# Designing a minibinder against a bacterial PIN domain-containing protein

The target was a bacterial PIN domain-containing protein.

Target sequence: MCSLQRPLDTKTQIRVAVEAEAILNVISLWEAGQFELVSSQALMFEAEQITPSPRKAYILEALSKADLFLQPNKQIEEQAQVFVNSGIKPLDALHLAFSVEAEANYFCTCDDRFLRRAKEVDTLQTKVVSPLELITELSQ

Starting binder: MALIINEPGSGASRRRRRRLRREYRRAQREYRRLLRRRNSPDYERVRRRLFRRFFGSFFDRLGIDFDDFLRNQ

Backbone model:
Amino acid sequence: MCSLQRPLDTKTQIRVAVEAEAILNVISLWEAGQFELVSSQALMFEAEQITPSPRKAYILEALSKADLFLQPNKQIEEQAQVFVNSGIKPLDALHLAFSVEAEANYFCTCDDRFLRRAKEVDTLQTKVVSPLELITELSQ
Amino acid sequence: MALIINEPGSGASRRRRRRLRREYRRAQREYRRLLRRRNSPDYERVRRRLFRRFFGSFFDRLGIDFDDFLRNQ
């Protein structure tokens, strides 16, 4: 998870800045028409927690204009429970469950721990990727 | 934070995507109505109440205190 809100040590601050830049680069590729973006109530909620900044405004605008916007349902909550049982944090499990319900091609996260765990569970048609892996996939 | 991505012309079926787009329009209108009030003193309380309405039962089943969850975000 990219975070701009916490006071962090220098090493962590560098990692957070790199991750934030990667997310912004993916959004810019979406604006250029490279793919469709899917949003949800959970993503909007998480984005609102970002420290007020031009980056927050950009991310919120992108998510509000996404090509699809999902609402929760019983199937999504049930799938999220399965992901939680596999050691994935609840909010992340909801995001992953939304992507599976949407039959999304990719679920993209810069959170290395989440990425590692998500690659170990069955996400059906959804491929879990880092921002770099996503760019590589889309370039083919 | 995570992003959910679809390639043009692949992935979900055309019928399923049309259904999801219909749901998107309704949800987007509801979200825009909330955003019009973002400068209201009550905005954060309303936003959190809405999230609790959508996901409170999910967090309850996990045994997670929702207010504790929000404090850790």

All structures and binding changes here were computed, and none was measured in the lab.

## The N-terminal strand and helix 1

In round 1, when we introduced I4F, Y24K and F69L into the starting binder, we saw much looser predicted binding. On the binder's strand, F4 kept the old contacts and also reached target H95 and F98. In helix 1, K24 lost the hydrogen bond to the target's S64 backbone and the packing against A66 and L68, while L69 in helix 3 let go of target L91. The blame could not be divided, and the starting design remained the template for the next round.

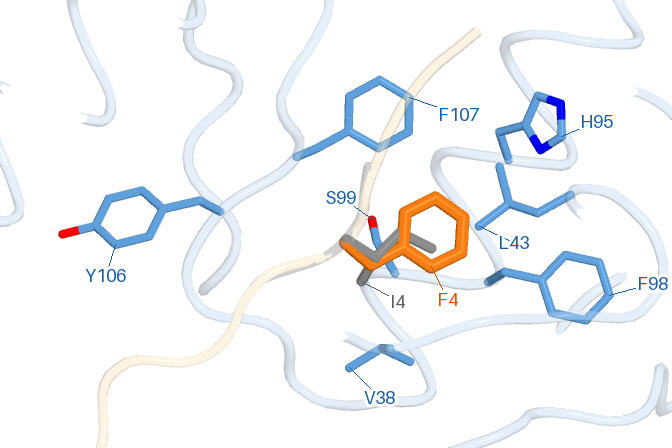
I4F beside target V38, L43, H95, F98 and F107, with the old side chain gray, the new one orange and the target's residues blue. Here and below, any dashes link polar atoms that lie close in one sampled model; the text counts only contacts that most of the models share.

Round 2 tested Y24N alone, and predicted affinity went sharply up. The tyrosine had hydrogen-bonded to the backbone of target S64 and A66. Asparagine instead lay against target F69 and L70 and bonded to the Q71 backbone, so a short amide probably fitted this stretch better than a bulky ring. This became the template.

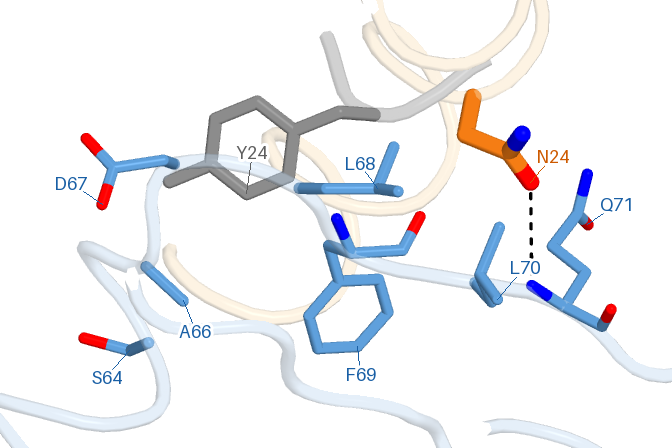
Y24N with target S64, A66, F69, L70 and Q71.

What N6L and Y31Q did in round 3, basically, was boost predicted binding. On the strand, L6 kept the backbone pairing with target E36 and added packing against E36 and V38, though the bond to N105 went. In helix 1, Q31 touched target M44 and F69 just as the tyrosine had. The extra nonpolar contact at position 6 was a plausible cause, but neither mutation was tested alone. Both were carried forward.

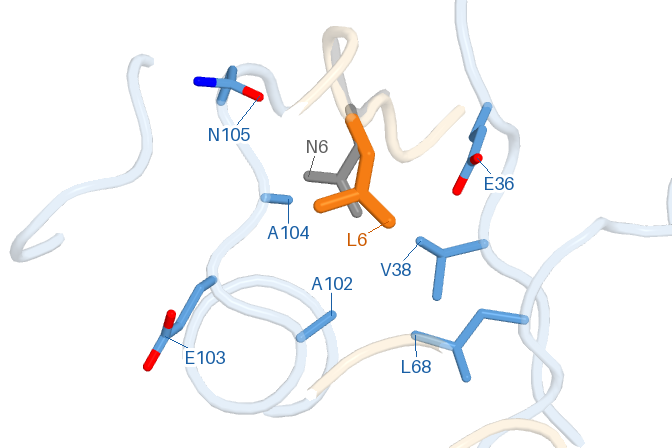
N6L with target E36, V38, A104 and N105.

## Helix 2 and the loops

Against the template, round 4's E7Y, R61Y and I64F were predicted to leave a much poorer binder. In the loop after the strand, Y7 reached target L138 but lost the hydrogen bond to Y106. In helix 2, Y61 traded a salt bridge with target E77 for contact with Q81, while loop residue F64 still met target P90. The lost polar bonds or the bulk of three new rings may have mattered, but the contacts did not settle it. The template stood.

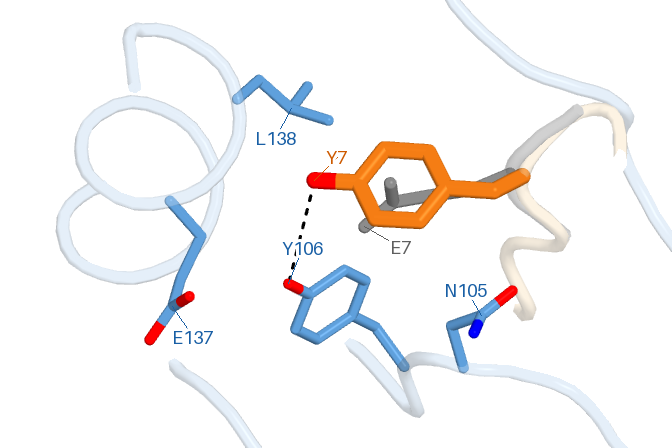
E7Y with target N105, Y106 and L138.

In round 5, F55L likely tied with the template on modelled binding. The smaller helix 2 residue kept target P72 and L94 but lost Q41, A42 and F98. Nearby, binder F54 picked up target Q71 and binder S57 bonded to target E77, which may have compensated. The mutation was not adopted in this round.

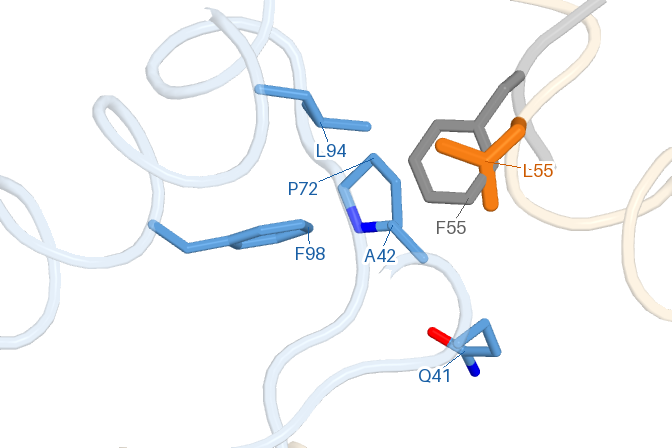
F55L with target Q41, A42, P72, L94 and F98.

## Along the strand and its flanks

Round 6's L6V, E7P and Q31M appeared to impair predicted binding. V6 kept its backbone pairing but no longer packed against target E36 or V38. P7 lost the backbone hydrogen bond to target N105, consistent with proline having no amide hydrogen, and also lost the bond to Y106. M31 kept the glutamine's partners, so suspicion fell on the end of the strand. None was kept.

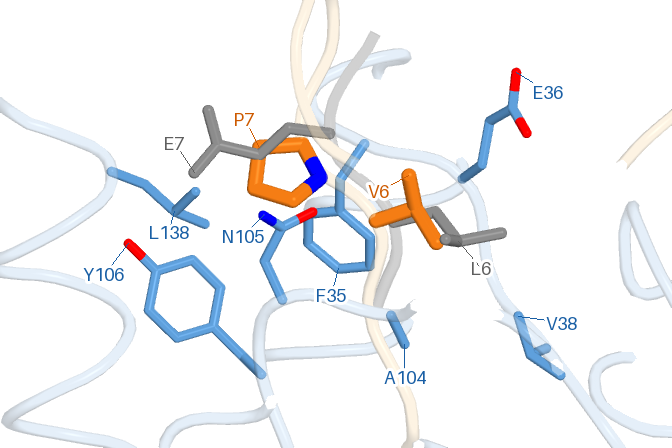
L6V and E7P with target E36, V38, A104, N105 and Y106.

When we introduced A2L and F51I in round 7, the prediction was looser binding. Just before the strand, A2 had touched only target F107, whereas L2 also reached L43, H95 and T109. Binder I4 lost target L43, perhaps crowded out by the leucine. In helix 2, I51 still met target F45, but binder R47 no longer did. Either mutation could have been responsible, and both were dropped.

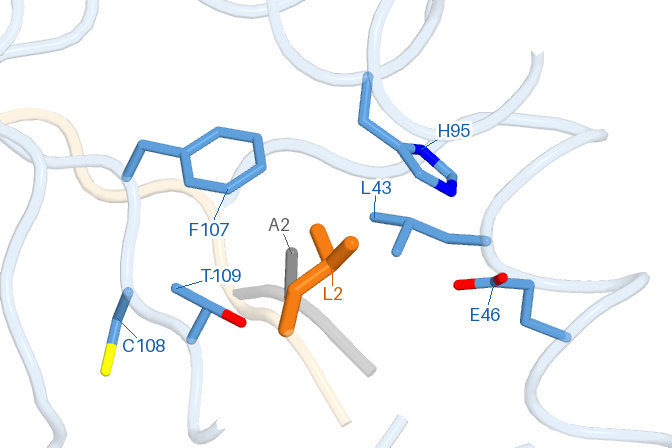
A2L with target L43, H95, F107 and T109.

Round 8 tested A2S, I5E and F69A, and predicted affinity went down. I5 had sat among target F35, Y106 and L134, a nonpolar patch poorly suited to a charge. The strand seemed to slip by two residues: E5 took up E7's former contacts with target N105 and Y106, S2 paired with target V38, and binder M1 paired with target C108. Binder L3 lost target I23 and V26, and A69 in helix 3 lost target L91. Keeping the glutamate out of that patch could explain the slip, though it was not isolated. The template stayed.

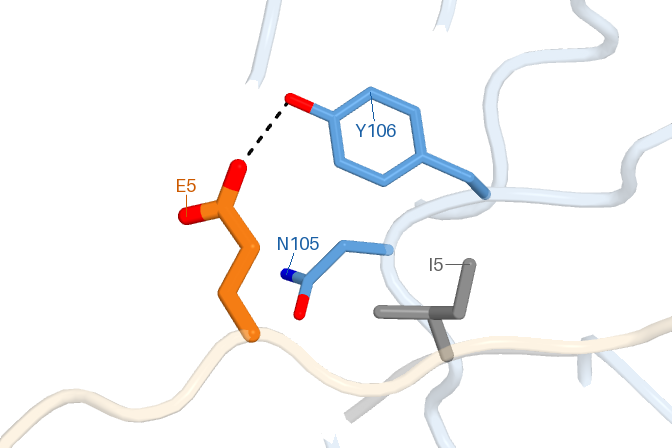
I5E with target N105 and Y106, the old binder laid onto the new pose.

## Helices 2 and 3 around target F45

What R47K, F55L and L70Y did in round 9 was raise predicted binding. In helix 2, K47 left target F45 and formed a salt bridge with E48. L55 now lay against target Q41, A42 and F45, giving up P72, L94 and F98. In helix 3, Y70 kept the contact with target F45, now ring against ring. Since F55L alone had tied, the gain probably involved the salt bridge, the tyrosine or the combination. All three entered the template.

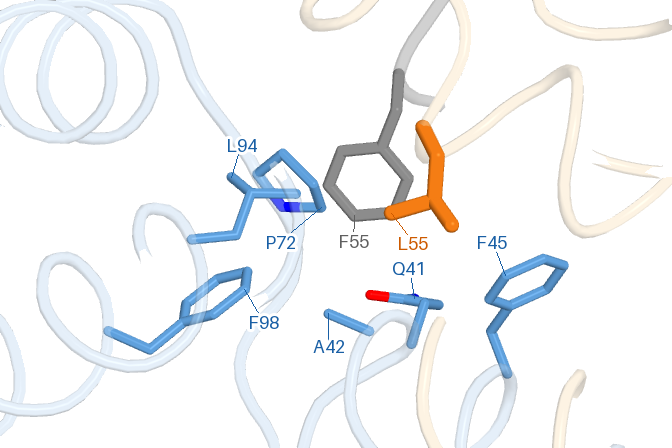
F55L with target Q41, A42, F45, P72, L94 and F98.

## Nonpolar contacts of the strand, and the end of helix 2

In round 10, I5V appeared to have no real effect on predicted binding. Valine kept the packing against target F35, Y106 and L134 and the backbone bonds to N105 and Y106. A slightly smaller branched, nonpolar residue evidently did the same job. The template retained isoleucine.

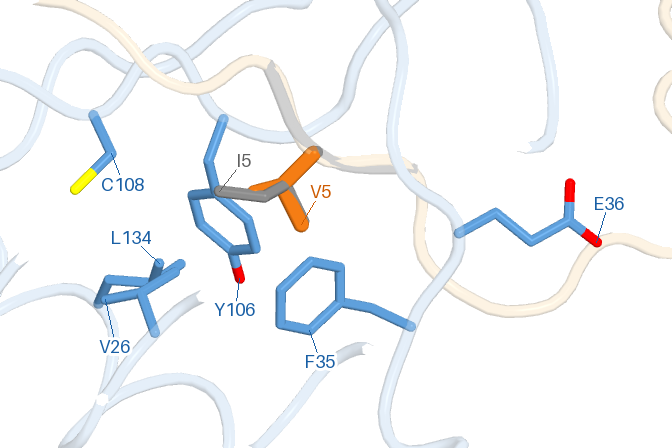
I5V with target F35, Y106 and L134.

Round 11's L3F and F58Y likely drew level with the template on computed binding. On the strand, F3 added target I27 to its contacts with I23 and V26. In helix 2, Y58 kept the phenylalanine's packing and added a hydrogen bond to the target's P90 backbone. Both sites seemed to have spare room, but filling it brought no net benefit, and neither mutation was kept.

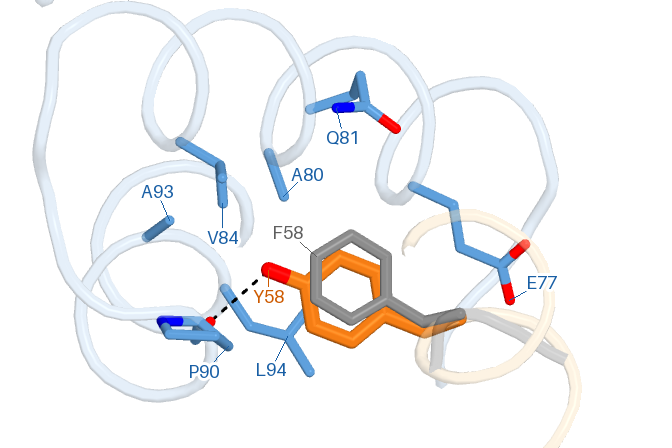
F58Y with target E77, A80, P90 and L94.

R61S and Q73N, in round 12, appeared to leave predicted binding unchanged. S61 lost the salt bridge with target E77 and only grazed Q81, while the binder's C-terminal N73 still touched target F45 and Q49. The salt bridge thus looked dispensable, as surface ion pairs often are because water competes for both charges. The template was left alone.

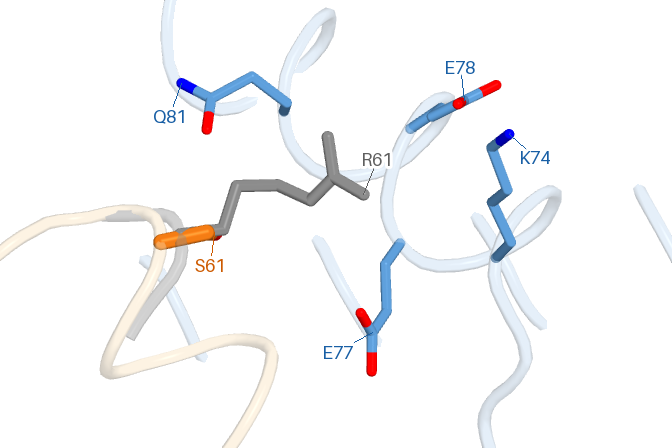
R61S with target E77 and Q81.

## Helix 1 and its neighbours near target S64 to Q71

When we introduced L6Y, N24Y and S57K in round 13, we saw far looser predicted binding. Y6 reached further, touching target L68 and bonding to the A102 backbone, while binder R21 lost its packing against target D67 and L68. Y24 gave up both hydrogen bonds to target Q71 for one to target N73. In helix 2, K57 lost the serine's bond to target E77. Round 2 made the return to tyrosine at 24 the leading suspect, without clearing the others. All were discarded.

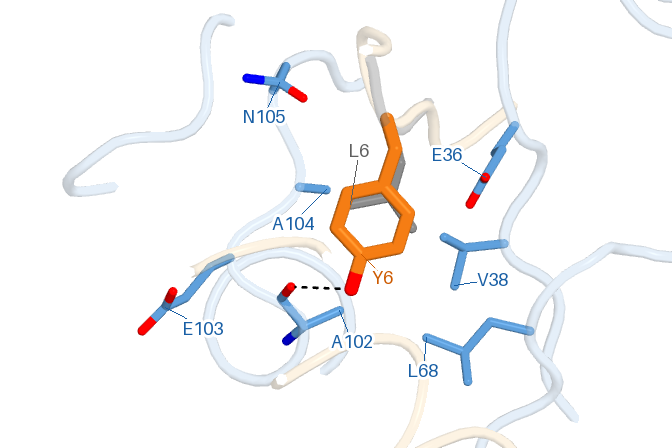
L6Y with target E36, V38, L68, A102 and A104.

Round 14 tested Q28Y, and predicted affinity stayed flat. This helix 1 position lost its hydrogen bonds to the backbone of target S64 and A66 but stayed against target F69. Either those bonds added little or the ring made up for them. Q28 remained in the template.

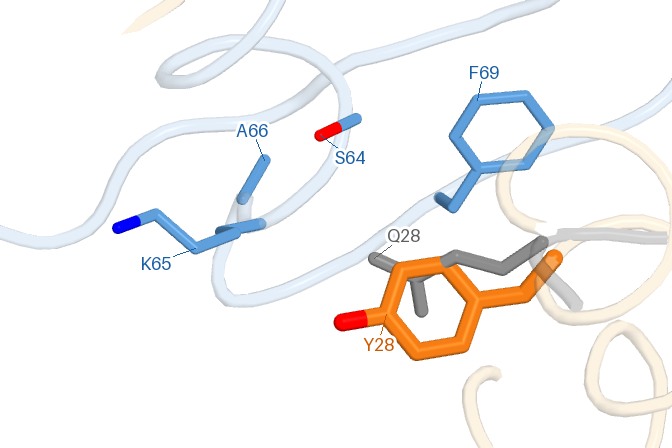
Q28Y with target S64, A66 and F69.

## The strand, its loop and the contacts with target E77

What L3F, Q28L and S57R did in round 15, basically, was leave predicted binding as it was. F3 again reached target I27, and L28 kept target F69 while losing the glutamine's hydrogen bonds. R57 replaced a hydrogen bond to target E77 with a salt bridge. The first two echoed earlier ties, which suggested the added charge bought little as well. None was carried forward.

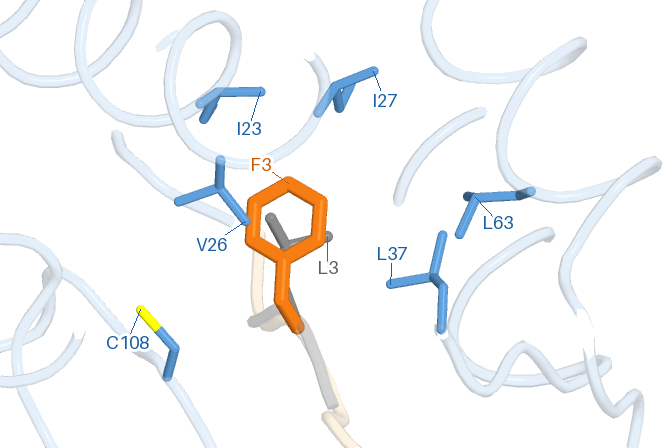
L3F with target I23, V26 and I27.

Against the template, round 16's R61H was predicted to leave binding essentially unchanged. Like serine, histidine lost the salt bridge with target E77 and made only slight contact with Q81. That loss alone was therefore unlikely to explain the large drop in round 4. R61 was retained.

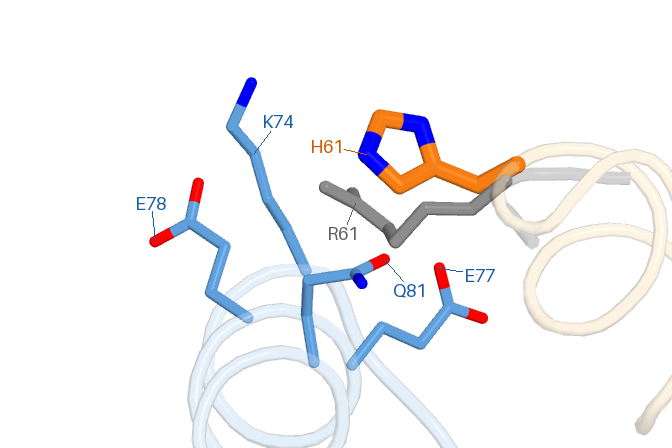
R61H with target E77 and Q81.

In round 17, E7L likely tied with the template on predicted binding and was not adopted. L7 lost the hydrogen bond to target Y106 but kept the backbone bond to N105 and the packing against both. The glutamate's own bond thus seemed optional, whereas the proline of round 6 had removed the backbone bond too.

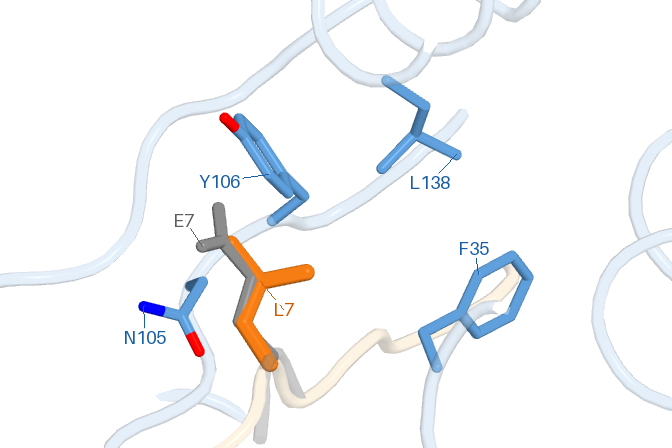
E7L with target N105 and Y106.

## The whole interface

The best design came from round 9. It carried N6L, Y24N, Y31Q, R47K, F55L and L70Y, had a confidently modelled interface, and was predicted to bind far better than the start.

Final binder: MALIILEPGSGASRRRRRRLRRENRRAQREQRRLLRRRNSPDYERVKRRLFRRFLGSFFDRLGIDFDDFYRNQ

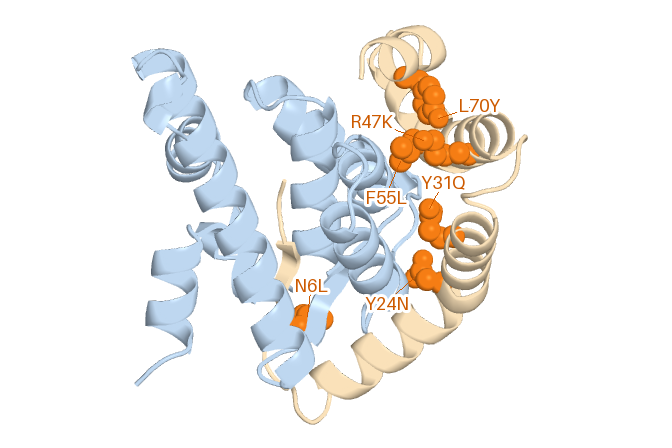
The final complex, with the target pale blue, the binder pale orange and the side chains that differ from the start as orange spheres.

The predictions favored a binder strand paired through its backbone with target E36, V38, N105, Y106 and C108, with nonpolar side chains at binder positions 3 to 6. Leucine or phenylalanine served at 3 and isoleucine or valine at 5, alongside I4 and L6. In helix 1, the clearest preference was asparagine over tyrosine at 24, where it could hydrogen-bond to target Q71.

On the other helices, the favored design covered target F45 with binder F51, L55, F69 and Y70, set K47 against target E48, and placed an aromatic ring at 58 against target P90 and L94. Binder positions 7, 28 and 61 tolerated losing their polar side-chain bonds.

The main thing to avoid was tyrosine at 24. Weaker warnings, drawn only from combined mutations, applied to a charge at 5, proline at 7, and extra bulk at 2, 4 or 6, where larger side chains touched more of the target in designs that were predicted to bind worse.